Designing a minibinder against a MaoC family dehydratase

The target was a MaoC family dehydratase, or possibly one domain of it, from a Candidatus Helarchaeota archaeon.

Target sequence: MPTPVNVGIGDEIPPFSIKIDWPMYKKYNRLVHEINPLHFNEKYAQKLGYRTIVVAGVFTSSFFLRSILSWLKDPTHVTNYEIRFHDPVYLDDTITQRATVANKYEKEGKQIIEFDVWVENQDKQKVISGTATAFTEI

Starting binder: MSEKLDLYKDIKNFLILFARFFKISPEQKIVQELLEDYLSDEEFDSKEIKKLARSVKEKFEEAFRKQNKGKSFDDLGFSDITIRMTAK

Predicted starting complex, target first:
């Protein structure tokens, strides 16, 4: 398993996978006081043309960086990211977040690591993609 | 049990990371309360934890709208949209 010290360009860090079921998503909706019925009322979502309840983009954004944050141990070391949304994520989807090292260099006594990041659903559709930049101490 | 713990660990990291991007400084006590409330299997009861989560969500959505011509995720159909964040 690569670590921040020994990771090389082209390496994939360990991925993260989770099924977004209703008990979990309901707790998030209550935590943030979600009032948009798109995120908790299936018939409302279907009337708008969605397959079912849509998972909020703020929630799925938290998983965009999940494997990087697990790997780095300190979330304050992520300095930049860009998230591109391609398709909705739906309730009961299983998403897998993946990242590969796109670049690695030293700057000001720190190791800078740039990642290509993406999220696939259970059908291997890339629903989210983008980049992230983090640092570690040398 | 481990799935529940992992969920709150991810929510905690989400709140810490995004609060930093929006310069919201959660107290260490609030972070610990997030973990303890989840492990008890009860709903989040702390007003401070809820205020933090709402503030992070609102600031993220505001930043999103600023970068997407005032439109929300559901205005854009969760497709062909980008958000960028830089910390200092």
């Amino acid at each position: 398993m690569p670590t921040p010290v020994n990771v090389g360009i082209g390496d994939e860090i360990p991925p993260f996978s989770i099924k977004i079921d209703w008990p979990m998503y309901k707790k998030y909706n209550r935590l943030v006081h979600e009032i948009n019925p798109l995120h908790f009322n299936e018939k409302y979502a279907q009337k708008l043309g969605y397959r079912t309840i849509v998972v909020a983009g703020v929630f799925t954004s938290s998983f965009f960086l999940r494997s990087i944050l697990s790997w780095l141990k300190d979330p304050t070391h992520v300095t930049n990211y860009e998230i591109r949304f391609h398709d909705p994520v739906y309730l009961d989807d299983t998403i897998t977040q993946r990242a590969t090292v796109a670049n690695k260099y030293e700057k000001e006594g720190k190791q800078i690591i740039e990642f290509d990041v993406w999220v696939e659903n259970q059908d291997k559709q890339k629903v989210i993609s983008g980049t992230a930049t983090a640092f570690t101490e040398i | 049990m481990s799935e529940k713990l992992d969920l709150y660990k991810d929510i905690k990291n989400f709140l810490i990371l995004f609060a930093r991007f929006f310069k919201i400084s959660p107290e260490q006590k609030i972070v610990q309360e997030l973990l303890e409330d989840y492990l008890s299997d009860e709903e989040f009861d702390s007003k401070e934890i809820k205020k933090l989560a709402r503030s992070v969500k609102e600031k993220f959505e505001e930043a999103f709208r600023k970068q997407n011509k005032g439109k929300s995720f559901d205005d854009l159909g969760f497709s062909d949209i980008t958000i960028r964040m830089t910390a200092k």

Every structure and outcome here was computed, and none was measured.

1. The first swap was K4M, in the binder's first helix, where the lysine had no steady contact with the target. The variant was a better predicted binder and became the working design. M4 only grazed target K27, while binder I11 gained contact with target L31. Removing a positive charge near a target lysine may have helped.

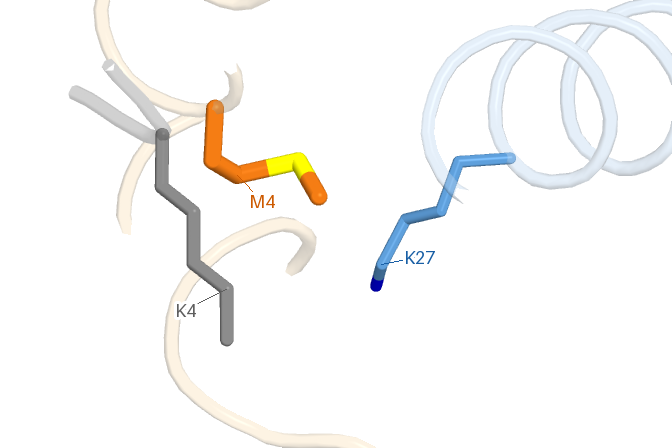
The K4M swap beside target K27, with the old side chain gray, the new one orange and target residues blue. Each close-up shows one of several predicted models, with close polar atoms joined by dashes; the text counts only contacts that most of the models share.

2. F64A removed an aromatic ring from the fourth helix, at a position with no lasting target contact. It ranked better and was carried forward. The alanine did not reach the target either, but binder D41 formed a salt bridge with target K27, and binder N13 shifted from target L69 to P75. Any benefit was probably indirect, through how the helices settled.

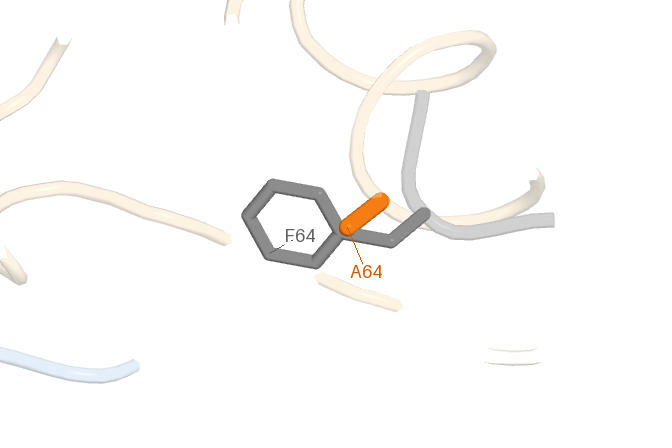
The F64A swap, with no target residue close enough to draw.

3. G77A added a methyl group in the loop before the binder's strand, where the glycine brushed target Y50 and P88. The swap was computed to be unfavorable and was dropped. A77 made no steady contact, and binder I16 and L17 lost their contacts with target P75 and V78, respectively. The loop may have needed a backbone shape that glycine adopts more easily.

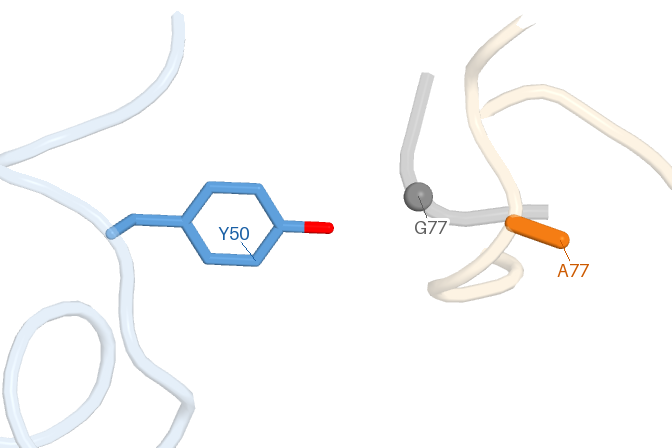
The G77A swap near target Y50.

4. In the third helix, F44 lay against target L31. Its swap, F44M, left the ranking about the same and was not kept. Methionine made the same contact, suggesting that a flexible nonpolar side chain could cover this leucine as well as a ring could.

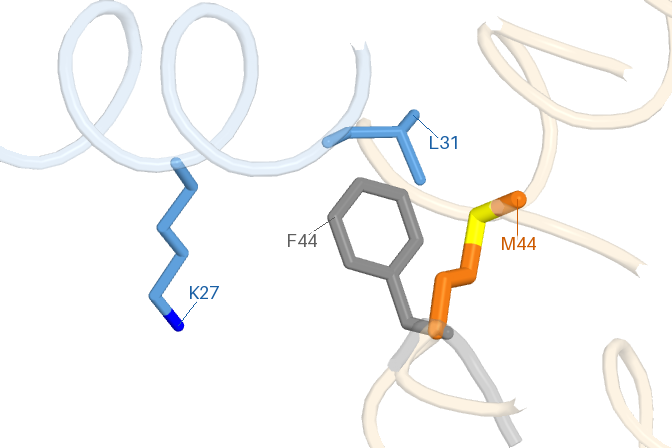
The F44M swap with target K27 and L31.

5. This trial combined L17I, I49F and R84S. In the first helix, L17 touched target P75 and V78; in the fourth, I49 grazed target L31; on the strand, R84 formed a salt bridge with target E82. The variant scored about level with the working design, which stayed in place. I17 touched target L69 and P75, F49 rested on L31, and S84 hydrogen-bonded to E82. The swaps may each have mattered little, or offset one another.

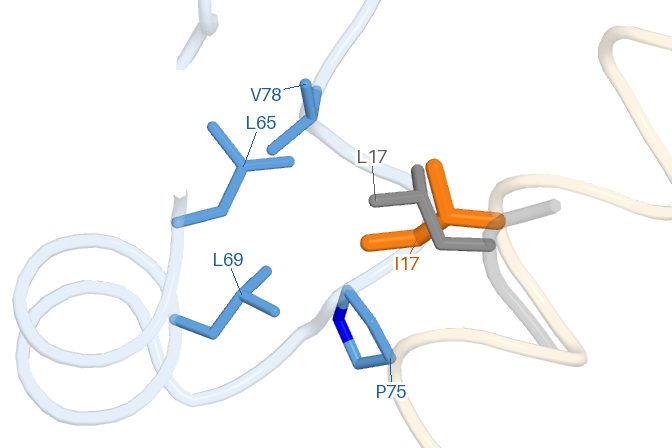
The L17I swap among target L65, L69, P75 and V78.

6. R84N changed only the strand arginine paired with target E82. The result was a poorer predicted binder and was set aside. Asparagine still touched E82, but offered neither arginine's charge nor the hydrogen bond seen with serine, which may explain the decline.

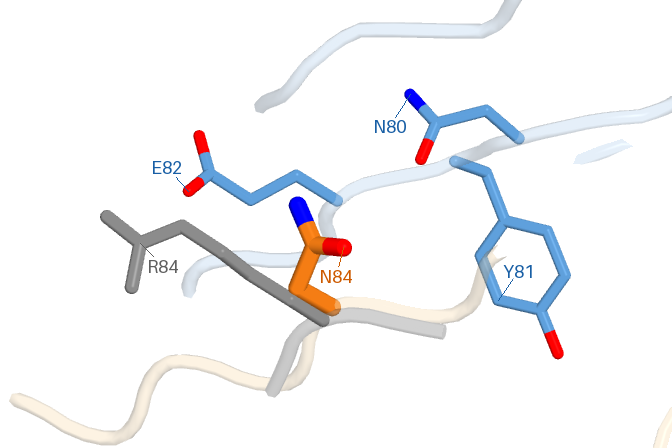
The R84N swap beside target N80, Y81 and E82.

7. N13A, F44W and F60R came together. Binder N13 had touched target P75, F44 had covered L31, and F60, in the fourth helix, had lain against G57, V58 and S61. The variant ranked far worse and was discarded. A13 lost contact and W44 scarcely reached L31. R60 hydrogen-bonded to target S61, S62 and the V58 backbone, but those bonds may not have repaid the cost of burying a charge. No swap could be blamed alone.

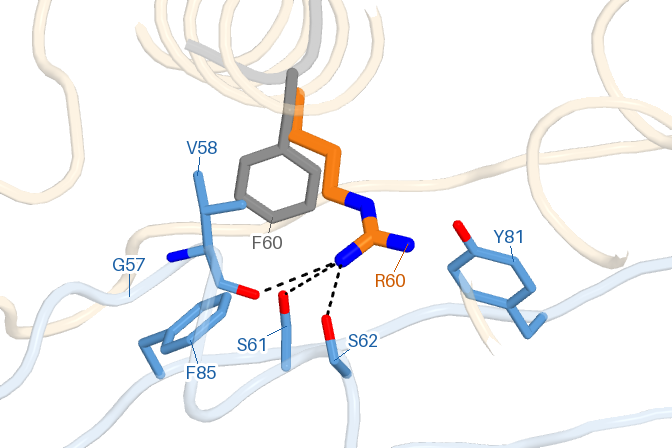
The F60R swap among target G57, V58, S61, S62, Y81 and F85.

8. Next came L7F, I81L and R84K. In the first helix, L7 touched target M24 and F59. On the strand, I81 met target F85 through both side chain and backbone, and R84 paired with E82. This combination scored above the working design and replaced it. F7 extended leucine's contacts to target K27 and Y28, and L81 preserved those of isoleucine. K84 stayed against E82, still positive but without the salt bridge. Fuller coverage by the ring was a plausible, though unisolated, source of the gain.

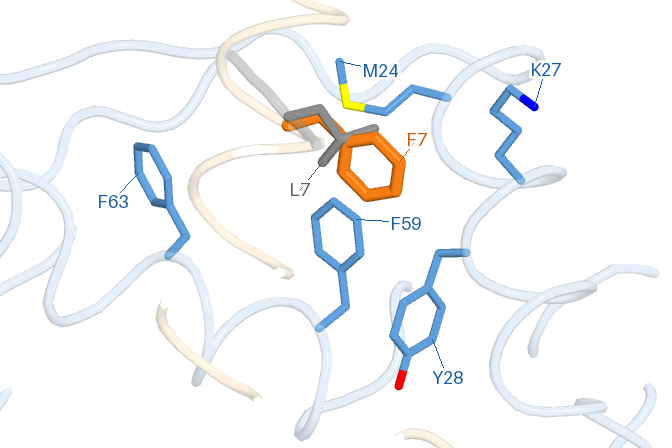
The L7F swap among target M24, K27, Y28, F59 and F63.

9. R20K, F60V and G77Q altered the first-helix arginine touching target T76, the ring against target V58, S61 and Y81, and the loop glycine near target Y50 and P88. Together they were computed to be unfavorable, and none was retained. K20 hydrogen-bonded to the T76 backbone, but V60 reached only V58, and Q77 had no steady contact. The smaller residue at 60 may have left a gap, and losing G77 had already been unfavorable in trial 3.

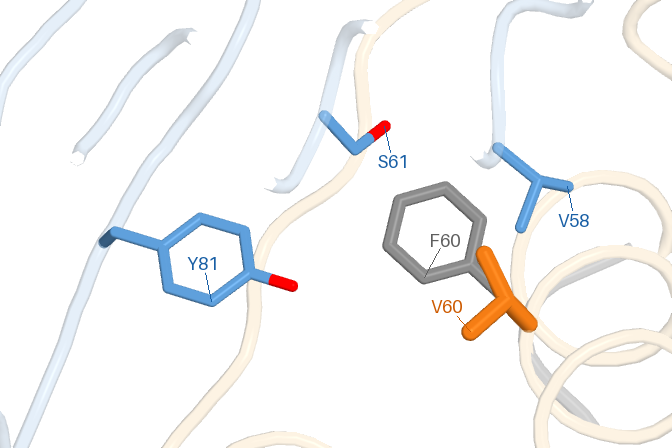
The F60V swap with target V58, S61 and Y81.

10. The swaps here were E3D, L17I and F60Y. Binder E3 had brushed target I18, K19 and M24, L17 had touched P75 and V78, and F60 had covered V58, S61 and Y81. A better predicted binder resulted, and it became the working design. D3 remained peripheral, while I17 added target L69. Y60 kept the ring's contacts and hydrogen-bonded to target S61 and Y81. Tyrosine seemed to suit a nonpolar patch bordered by polar groups, although its contribution was not tested separately.

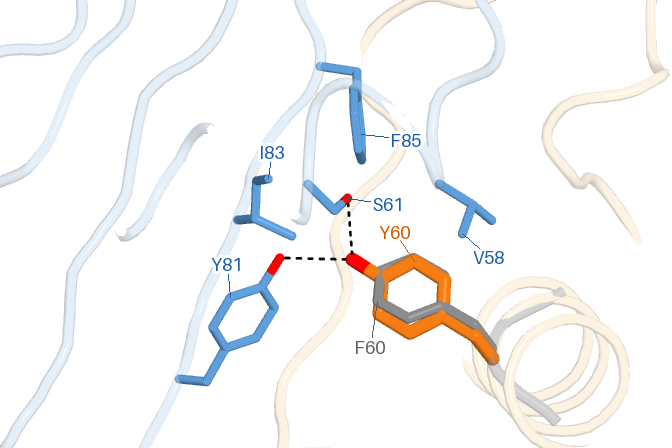
The F60Y swap among target V58, S61, Y81, I83 and F85.

11. D45E, K57E and I83T were tried together. In the third helix, D45 formed a salt bridge with target K27; in the fourth, K57 lay against target V32; on the strand, I83 met the target's own I83. The variant scored far below the working design and was dropped. E45 added a salt bridge to target R30, but E57 put a negative charge near target E34, and T83 kept its backbone pairing while losing side-chain contact. Binder R54 also lost its hydrogen bonds to the backbone of target R30 and L31. Repulsion and lost packing probably outweighed the added salt bridge.

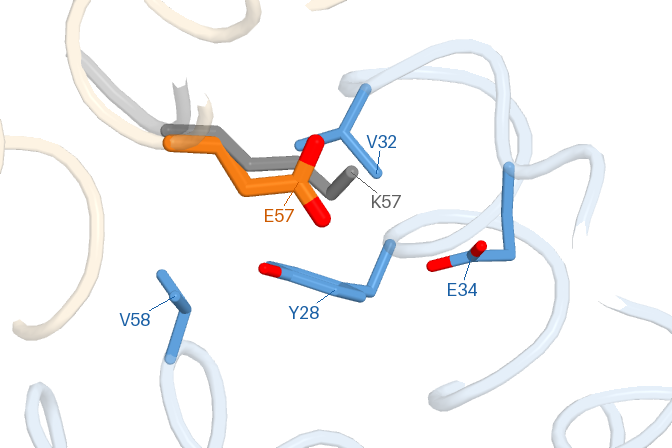
The K57E swap near target Y28, V32, E34 and V58.

12. A87V enlarged the residue at the end of the strand, which touched target T79 and paired with its backbone. It ranked worse, so alanine stayed. Valine kept both interactions, and the local contacts did not explain the result.

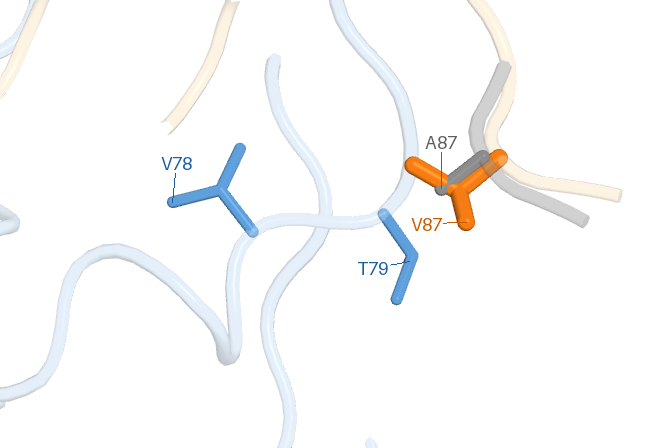
The A87V swap beside target V78 and T79.

13. In the fourth helix, A53 rested against target L31. The swap A53G gave a poorer predicted binder and was not carried forward. Glycine only skimmed target L31 and V32, and binder F14 lost contact with target S61 and S62. Removing the methyl group probably both loosened the fit and made the helix less stable.

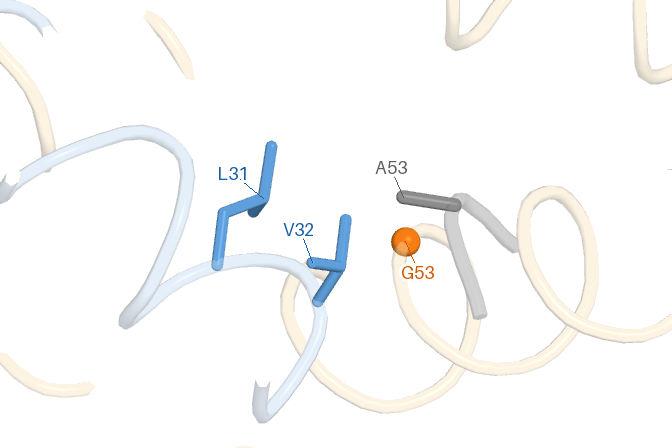
The A53G swap with target L31 and V32.

14. This trial joined I17W, R20S and D75F. Binder I17 had touched target L69, P75 and V78, R20 had hydrogen-bonded to the backbone of T76 and V78, and D75, in a loop, had no steady contact. The set was computed to be strongly unfavorable and was discarded. W17 hydrogen-bonded to the backbone of target P75 and V78 and reached Y81, but left L69. S20 lost arginine's bonds, F75 found no partner, and binder F21 lost target T79 and Y81. The bulky tryptophan may have displaced its neighbor, though the other swaps could have shared the cost.

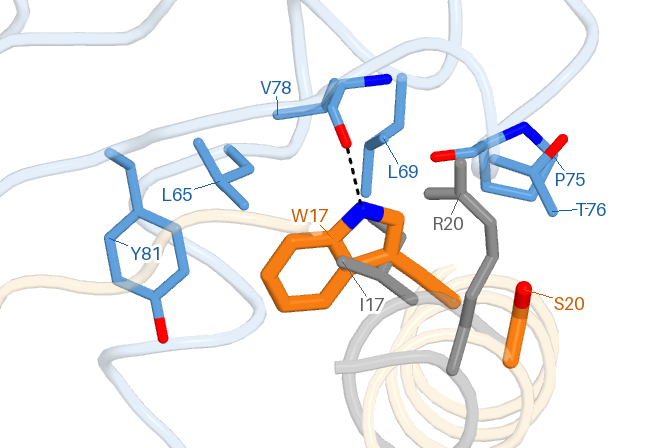
The I17W and R20S swaps among target L65, L69, P75, T76, V78 and Y81.

15. S79G, D80G and T86H lay along or just before the strand. Binder S79 grazed target F85 and H86, D80 had a salt bridge to target R84 and a backbone bond to F85, and T86 hydrogen-bonded to target N80. The variant ranked better and became the working design. G79 made only light contact, G80 kept the backbone bond without the salt bridge, and the new histidine both hydrogen-bonded to N80 and lay against it. The glycines may have eased entry into the strand, or the histidine may have improved the fit.

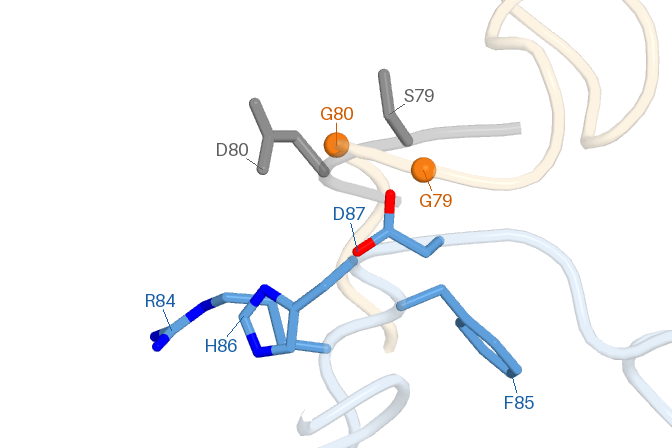
The D80G and S79G swaps beside target R84, F85, H86 and D87.

16. M85F changed a strand residue that touched target Y81 and paired with its backbone. Predicted binding was essentially unchanged, and methionine stayed. The ring kept both interactions, but binder Y60 lost its hydrogen bond to Y81, perhaps cancelling any benefit.

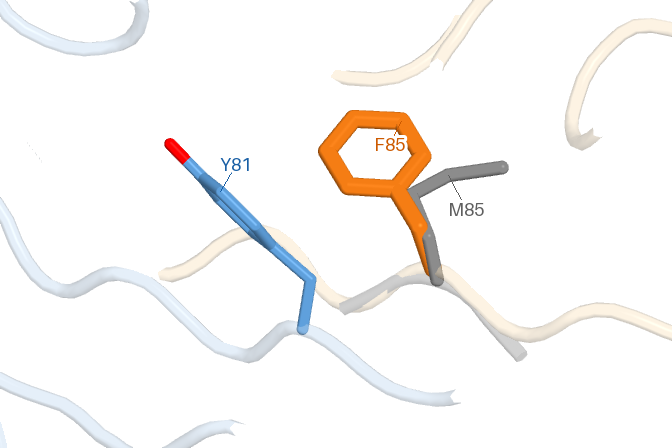
The M85F swap beside target Y81.

The best design was the one from trial 15, a far better predicted binder than the start, with a confidently modelled interface. It carried E3D, K4M, L7F, L17I, F60Y, F64A, S79G, D80G, I81L, R84K and T86H.

Final binder: MSDMLDFYKDIKNFLIIFARFFKISPEQKIVQELLEDYLSDEEFDSKEIKKLARSVKEKYEEAARKQNKGKSFDDLGFGGLTIKMHAK

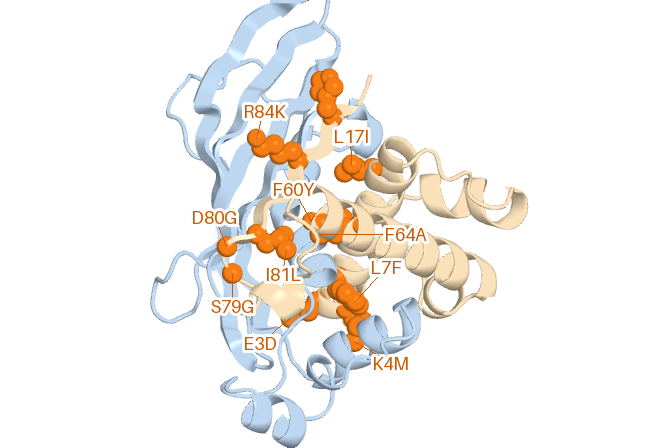
The final complex, with the target pale blue, the binder pale orange and the side chains that differ from the start as orange spheres.

The predictions favored a binder that paired its strand, positions 80 to 87, with the backbone of target T79, Y81, I83 and F85. Nonpolar side chains suited binder positions 81, 83 and 85, and alanine was preferred to valine at 87. Opposite target E82, arginine, lysine and serine all appeared in designs that held their rank or improved, whereas asparagine lowered it. In the preceding loop, glycine was favored at 77, and binder F73 and F78 supplied rings against target F85 and Y50, respectively.

Over the target's helices, the favored design placed phenylalanine at 7 against M24, Y28 and F59, isoleucine at 17 against L69, P75 and V78, and tyrosine at 60 against V58, S61 and Y81. Target L31 was met by alanine at 53 and either phenylalanine or methionine at 44. Binder D10 and D45 answered the charges of target R66 and K27, while binder R20 and R54 bonded to the target backbone.

The predictions argued against glycine at 53 and, less certainly because the swaps came in groups, against arginine or valine at 60, tryptophan at 17 or 44, serine at 20, threonine at 83, and a negative charge at 57 near target E34.